Interviewer: The starting design is a 63-residue minibinder: SSSSEEEDLEAAREQIRQWFRWLREEMEEYEENGESDPDFTKEEIEDELFELAHLFWMLRPDR

Its target is a putative NUDIX family hydrolase from Alphaproteobacteria: MSDSRRFPAQPLLGVSILCHRGDRVLLVRRGKQPFLGHWSLPGGLVELGETLRAAAERELLEETGVTAHLEGPVDVVDLIERGADGRIDAHFVLAVYTGPHSAGEPRAGDDADATAFVALDDLDALQTTPGTPARIRRLLGAG

A model of the two together, with the target as the first chain:
């Protein structure tokens, strides 16, 4: 009846983090469907009162147990999905951060069932979500 | 061009679109009924939607 209850009511803000150590990048393994057991980048929602940088640092630490000297955003992406019924199913703005590992060793957090630094040469052999290796290489190799 | 690779990516996108729709419906039901399901809060639904949007970003063509 009233559209005031329709979700999403507004865009949400999120961050994605590419932490690297030498020729390795830090990934997390998804612990639930869809793509259960697939590896991807850590990330999460920005909380009220956080800068984008603070959110990226918090999500990295919470999901993986490591810290990094993050720089960015290196990309800002509109993520808008419209359903077949013409309604907006999802609307996010994603800020992407990258940087070298500084402290800690990977230890899976609340939402991930595993985390590890993975060599770039090993990405294509790993069960990642589709498109993840190409995205990582683009982020690292982009001039 | 690799039509098999494009077919795999499109299948993954369609799977995520189905999840977006289901989670949108869950959020709308939550807002109509209040806190009717102890296993799902508004924050949990929003986190799930973000995770799916994050994966969807990986699947987007480079152009």
């Amino acid at each position: 009846m009233s559209d005031s209850r329709r979700f999403p009511a507004q865009p949400l803000l999120g961050v994605s983090i590419l932490c690297h150590r030498g020729d390795r990048v830090l990934l997390v393994r998804r612990g639930k469907q869809p793509f259960l057991g697939h590896w991807s980048l850590p990330g999460g929602l920005v909380e009220l009162g956080e800068t984008l940088r603070a959110a990226a640092e918090r999500e990295l630490l919470e999901e993986t147990g490591v810290t990094a000297h993050l720089e960015g955003p290196v990309d800002v992406v509109d993520l808008i999905e419209r359903g077949a019924d013409g309604r907006i199913d999802a609307h996010f703005v994603l800020a992407v951060y990258t940087g070298p590992h500084s402290a800690g060793e990977p230890r899976a957090g609340d939402d991930a069932d595993a985390t590890a630094f993975v060599a770039l040469d090993d990405l294509d052999a790993l069960q990642t979500t589709p498109g993840t290796p190409a995205r990582i290489r683009r982020l690292l190799g982009a001039g | 061009s690799s039509s098999s690779e494009e077919e795999d990516l499109e299948a993954a996108r369609e799977q995520i679109r189905q999840w977006f729709r289901w989670l949108r419906e869950e959020m709308e039901e939550y807002e109509e009924n209040g806190e009717s399901d102890p296993d799902f809060t508004k924050e949990e639904i929003e986190d799930e939607l973000f995770e799916l949007a994050h994966l969807f970003w990986m699947l987007r063509p480079d152009r």

How does the binder sit?

Designer: Every structure here is computed, and every verdict on binding is a prediction, not a measurement. The binder's second helix lays Phe50, Ala53, His54 and Trp57 against the target's largely hydrophobic strands. Its first helix meets the target loops carrying Phe7, Phe35 and Arg87, and its tail reaches target Arg138.

Interviewer: What does the binder mutation Trp19→Glu do?

Designer: Trp19, in the first helix, rests on target Gln33 and Pro34. Predicted binding is essentially unchanged. Glutamate finds no lasting partner, so the ring's contacts seem dispensable. The starting design remains the incumbent, which only a better candidate replaces.

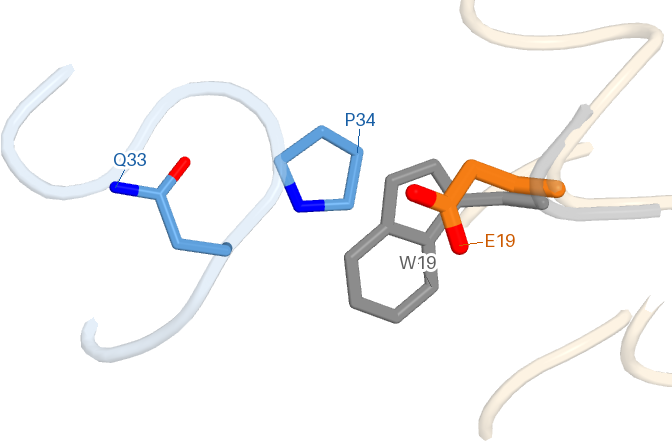
Trp19→Glu, with the old side chain gray, the new one orange, and target Gln33 and Pro34 blue. The close-ups each come from a single predicted structure, whose polar contacts are dashed; the text follows the consensus of the predictions, so the two can differ.

Interviewer: And Asp62→Asn, in the tail?

Designer: Asp62 forms a salt bridge with target Arg138. The predicted effect is neutral. Asparagine only grazes that arginine, suggesting the charge pair contributes little.

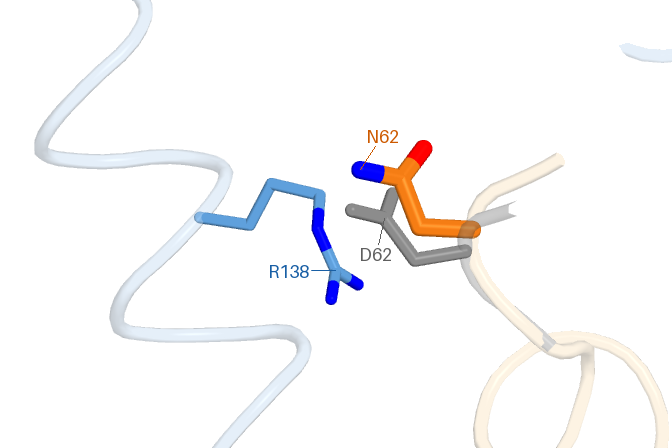
Asp62→Asn beside target Arg138.

Interviewer: What about Trp57→Asn?

Designer: Trp57 lies against target Val77, Leu79, Leu94, Val96 and Arg135. Predicted binding is reduced. Asparagine keeps only the Leu94 contact and the backbone hydrogen bond to Arg135, and is probably too small and polar for this greasy patch.

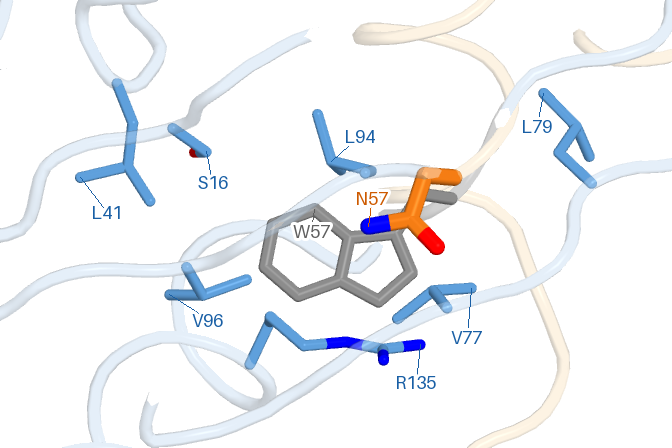
Trp57→Asn among target Val77, Leu79, Leu94, Val96 and Arg135.

Interviewer: How does Arg60→Asn fare?

Designer: This tail arginine touches target Leu79 and hydrogen-bonds to the backbone of target Asp78. The modelled interface improves, making this the incumbent. Asn60 and Pro61 now form backbone hydrogen bonds to target Arg135 and Arg138, respectively. Shedding a long, positive side chain may let the tail settle beside those arginines.

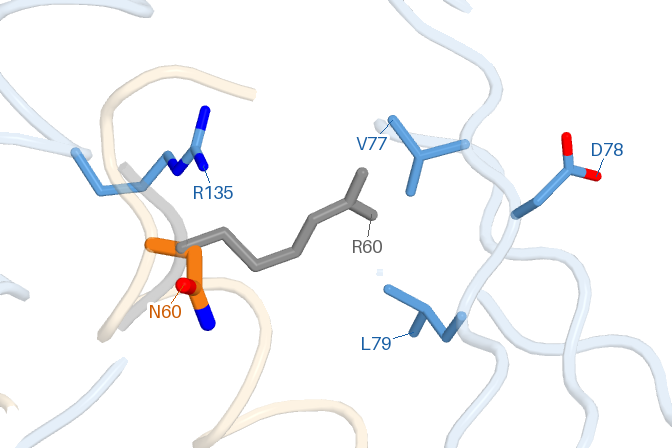
Arg60→Asn with target Asp78, Leu79 and Arg135.

Interviewer: And Met58→Thr?

Designer: Met58, in the second helix, nestles against target Ser40, Leu41 and Thr132. This candidate is a poorer predicted binder. Threonine hydrogen-bonds to the backbone of target Pro130, which apparently cannot replace the longer side chain's packing.

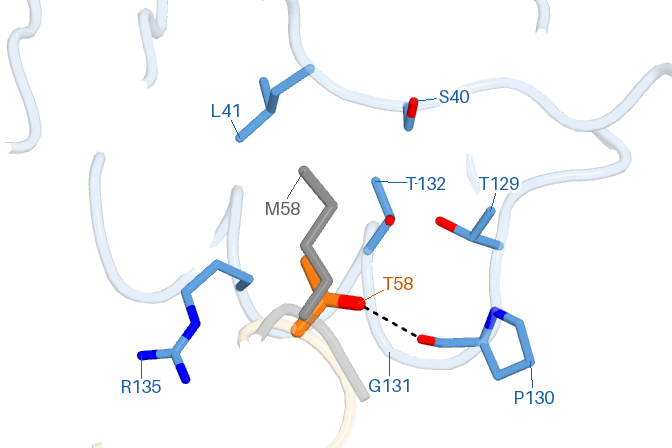
Met58→Thr with target Ser40, Leu41, Pro130 and Thr132.

Interviewer: What happens with Arg21→Val?

Designer: Arg21, in the first helix, only brushes target Asp89. Predicted binding holds steady. Valine is equally peripheral, which probably explains why.

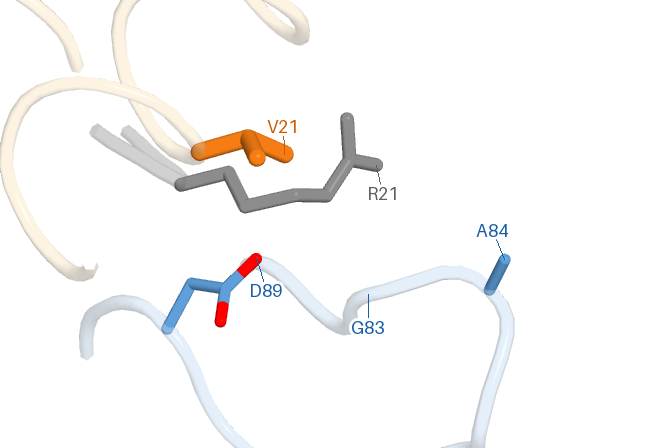
Arg21→Val near target Gly83, Ala84 and Asp89.

Interviewer: What about Asn60→Asp?

Designer: Asn60 has that backbone hydrogen bond to target Arg135. The predicted effect is positive, and Asp60 is carried forward. The bond persists, and binder Leu55 gains contact with target Phe35. Going from positive to neutral to negative helps at each step, plausibly because of the target's nearby arginines, although no salt bridge appears.

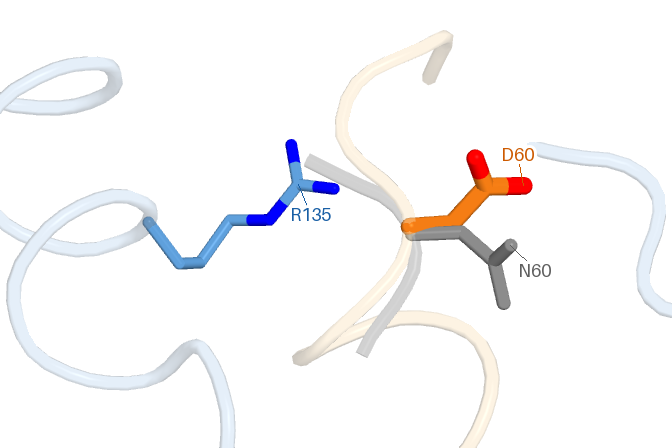
Asn60→Asp beside target Arg135.

Interviewer: And Glu28→Asp, Glu51→Asp and Phe56→His together?

Designer: In the first helix, Glu28 pairs with target Arg87. In the second, Glu51 pairs with target Arg30 and Lys32, and Phe56 leans on target Glu81. Predicted binding is improved, and all three join the incumbent.

Asp28 keeps its salt bridge, while Asp51 bridges to Arg30 and rests against Lys32. His56 adds a hydrogen bond to Glu81, and binder Arg24 gains one to the backbone of target Ile88. A polar ring should suit a carboxylate better than phenylalanine does, but no mutation can be credited alone.

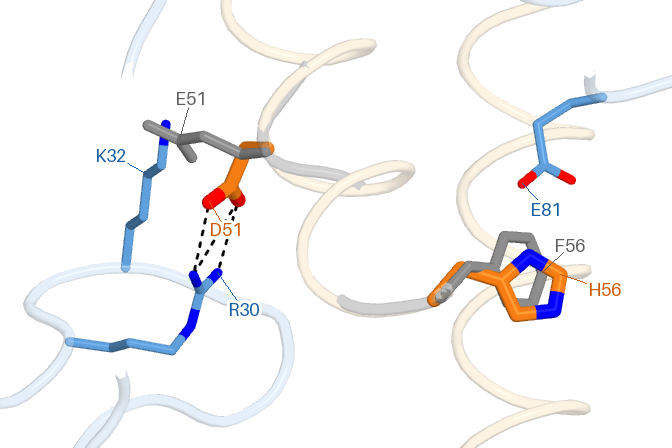
Glu51→Asp and Phe56→His with target Arg30, Lys32 and Glu81.

Interviewer: What does Leu49→Met do?

Designer: Leu49, in the second helix, sits on target Ala90 and Phe92. The modelled interface deteriorates. Methionine keeps both and reaches target Phe7, but binder Tyr30 loses Phe7 and binder Met27 loses target Asp89. The longer side chain may displace its neighbours.

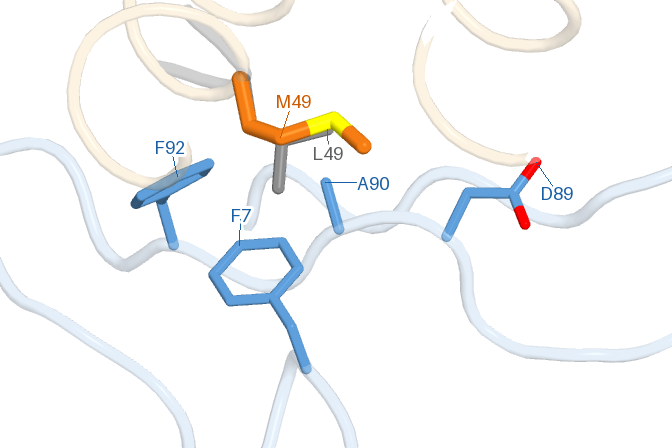
Leu49→Met among target Phe7, Ala90 and Phe92.

Interviewer: How about Tyr30→Leu, His54→Ile and Leu59→Trp?

Designer: Tyr30, in the first helix, touches target Arg5 and Phe7. In the second, His54 hydrogen-bonds to target Ser16 and contacts Leu94, while Leu59 skims target Pro130 and Gly131. Predicted binding is sharply reduced. Leu30 has no stable contact, Ile54 keeps only Leu94, and Trp59 rests on Pro130. Losing the tyrosine packing and histidine bond could outweigh that gain, but the effects cannot be separated.

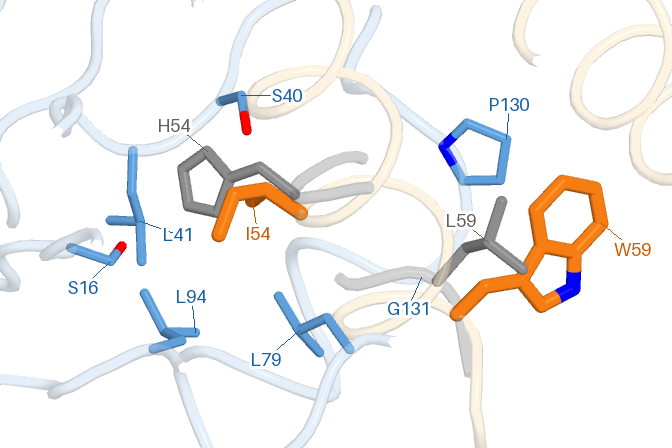
His54→Ile and Leu59→Trp with target Ser16, Leu94 and Pro130.

Interviewer: And Leu9→Asn?

Designer: Leu9, early in the first helix, contacts target Pro130. There is no appreciable predicted change. Asparagine hardly reaches the proline, so this contact appears to matter little.

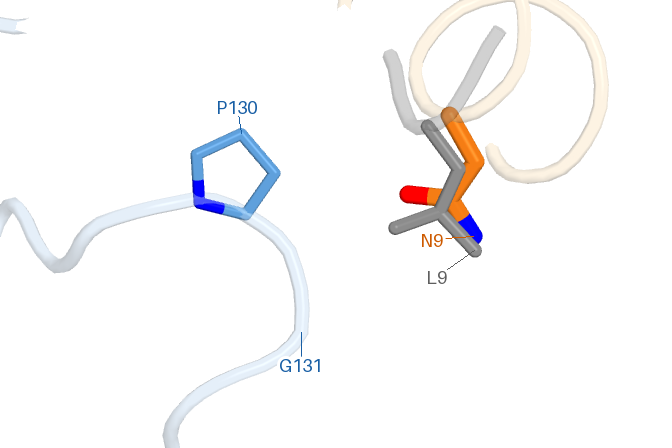
Leu9→Asn near target Pro130 and Gly131.

Interviewer: What of Trp19→Phe, Glu31→Tyr and Lys42→Trp?

Designer: Trp19 still meets target Gln33 and Pro34. Glu31, in the same helix, lies against target Arg6 and Phe7, with backbone-mediated hydrogen bonds to Arg5 and Phe7. Lys42 reaches that Phe7 from the second helix. This is a far poorer predicted binder. Phe19 disengages, while Tyr31 and Trp42 simply touch Phe7. The lost hydrogen bonds are a possible cause, though nothing isolates them.

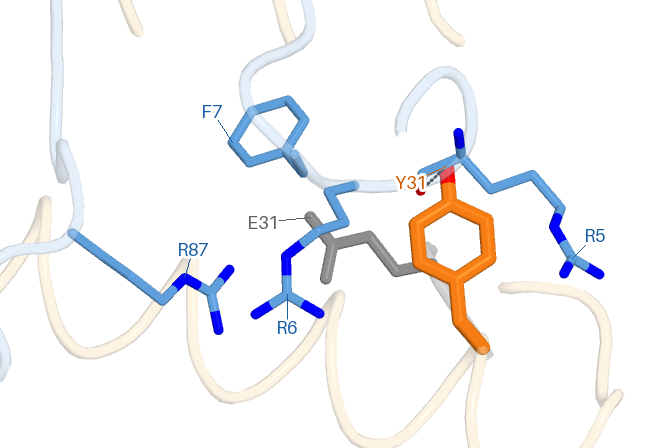
Glu31→Tyr with target Arg5, Arg6 and Phe7.

Interviewer: And Leu49→Met with His54→Gln and Arg63→Gln?

Designer: Leu49 contacts target Ala90 and Phe92, and His54 target Ser16 and Leu94. The terminal Arg63 hydrogen-bonds to the backbone of target Asp78 and has backbone bonds to target Arg135 and Arg138. The predicted effect is negative. Met49 keeps leucine's partners, Gln54 makes only glancing contacts, and Gln63 trades Asp78 for packing against target Val77. Methionine is unfavourable alone, so the other mutations' share is uncertain.

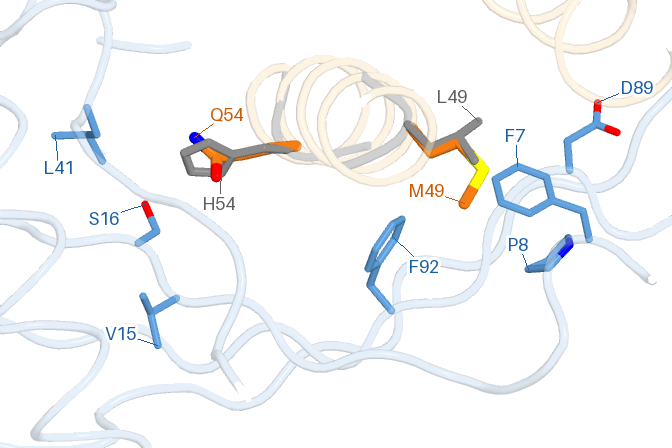
His54→Gln and Leu49→Met with target Phe7, Ser16, Leu41 and Phe92.

Interviewer: What does Glu32→Lys do?

Designer: Glu32, in the first helix, makes a backbone hydrogen bond to target Arg5. Predicted binding stays level. Lysine retains the bond, presumably because it doesn't depend on the side chain.

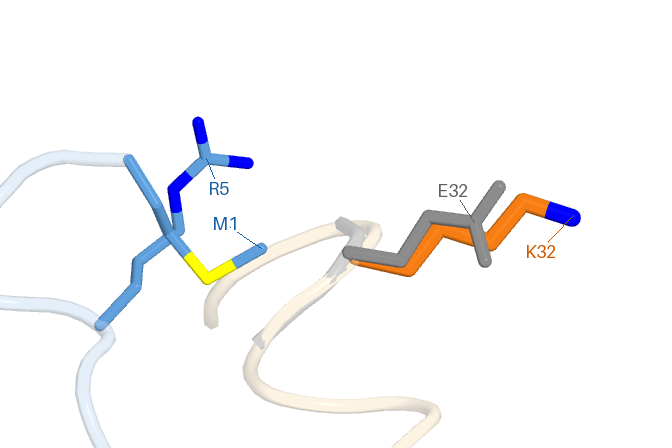
Glu32→Lys near target Met1 and Arg5.

Interviewer: And Lys42→Trp by itself?

Designer: Lys42 lies against target Phe7. The modelled interface is about as good as before. Tryptophan adds target Pro8, but binder Glu31 loses some contacts, perhaps offsetting that. The earlier triple's large drop therefore probably involves its other mutations, or their combination with this one.

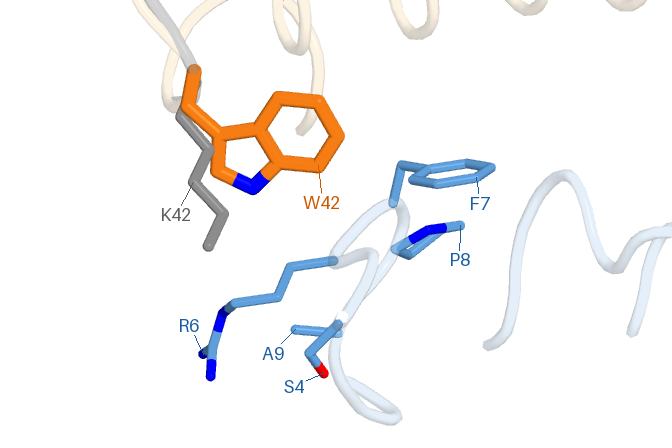
Lys42→Trp beside target Phe7 and Pro8.

Interviewer: How does Gln15→Ile fare?

Designer: Gln15, in the first helix, touches target Pro34 and Phe35. Predicted binding is about the same. Isoleucine keeps only Phe35, and extra hydrophobicity here seems to offer little.

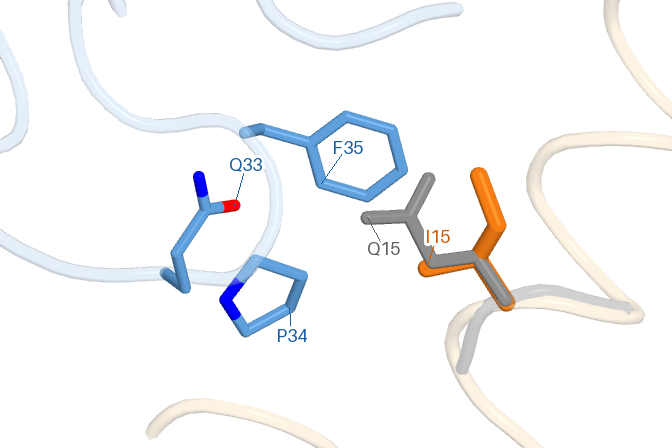
Gln15→Ile near target Pro34 and Phe35.

Interviewer: What about Leu49→Tyr?

Designer: The incumbent's Leu49 still sits on target Ala90 and Phe92. The modelled interface deteriorates badly. Tyrosine adds target Phe7 and a hydrogen bond to the backbone of target Asp89, yet binder Ala12 loses target Phe35 and Pro130, and binder Gln15 loses target Pro34. As with methionine, a longer residue may shift the first helix.

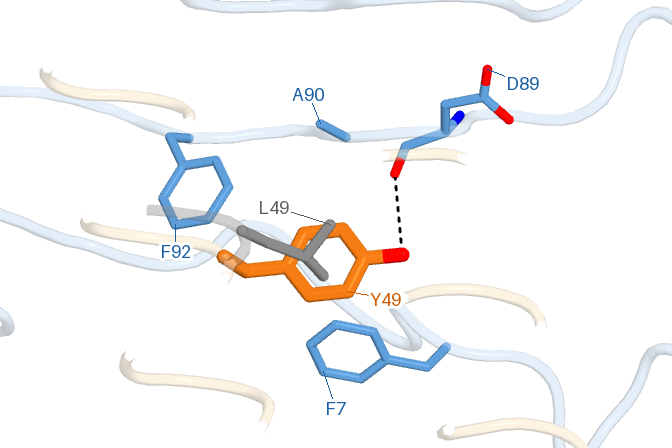
Leu49→Tyr among target Phe7, Asp89, Ala90 and Phe92.

Interviewer: Which design comes out best?

Designer: The one carrying Glu28→Asp, Glu51→Asp, Phe56→His and Arg60→Asp. It is a far better predicted binder than the start, with a confidently modelled interface: SSSSEEEDLEAAREQIRQWFRWLREEMDEYEENGESDPDFTKEEIEDELFDLAHLHWMLDPDR

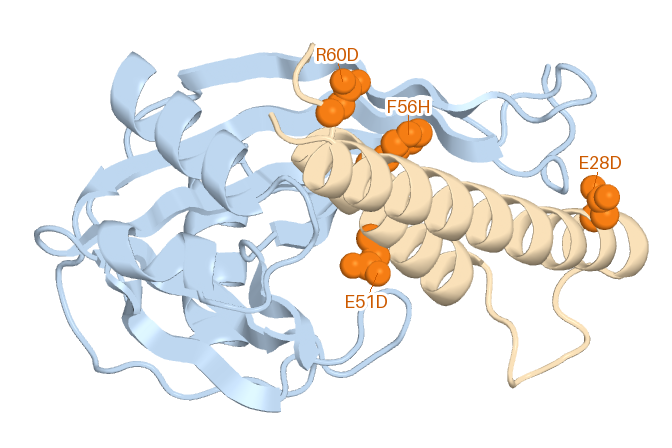
The final complex, with the target pale blue, the binder pale orange, and side chains that differ from the start as orange spheres.

Interviewer: So what does this target want from a binder?

Designer: The predictions favor a closely fitted second helix: a large aromatic at 57 for the hydrophobic strands, methionine's reach at 58, leucine at 49, and probably histidine at 54 to bond with target Ser16. Binder Phe50 also covers the strands, though no mutation tests it.

Around that core, they favor aspartate at 60 near target Arg135 and, as a set, aspartates at 28 and 51 facing target arginines with His56 facing target Glu81. Binder Tyr30 and Glu31 look worth keeping against the target's Phe7 loop, though that evidence comes from combined mutations. Binder positions 9, 15, 19, 21, 32, 42 and 62 each tolerate the single substitution tried.

Avoid small polar residues at 57 or 58, a positive charge at 60, and longer side chains at 49, where new local contacts come with losses elsewhere.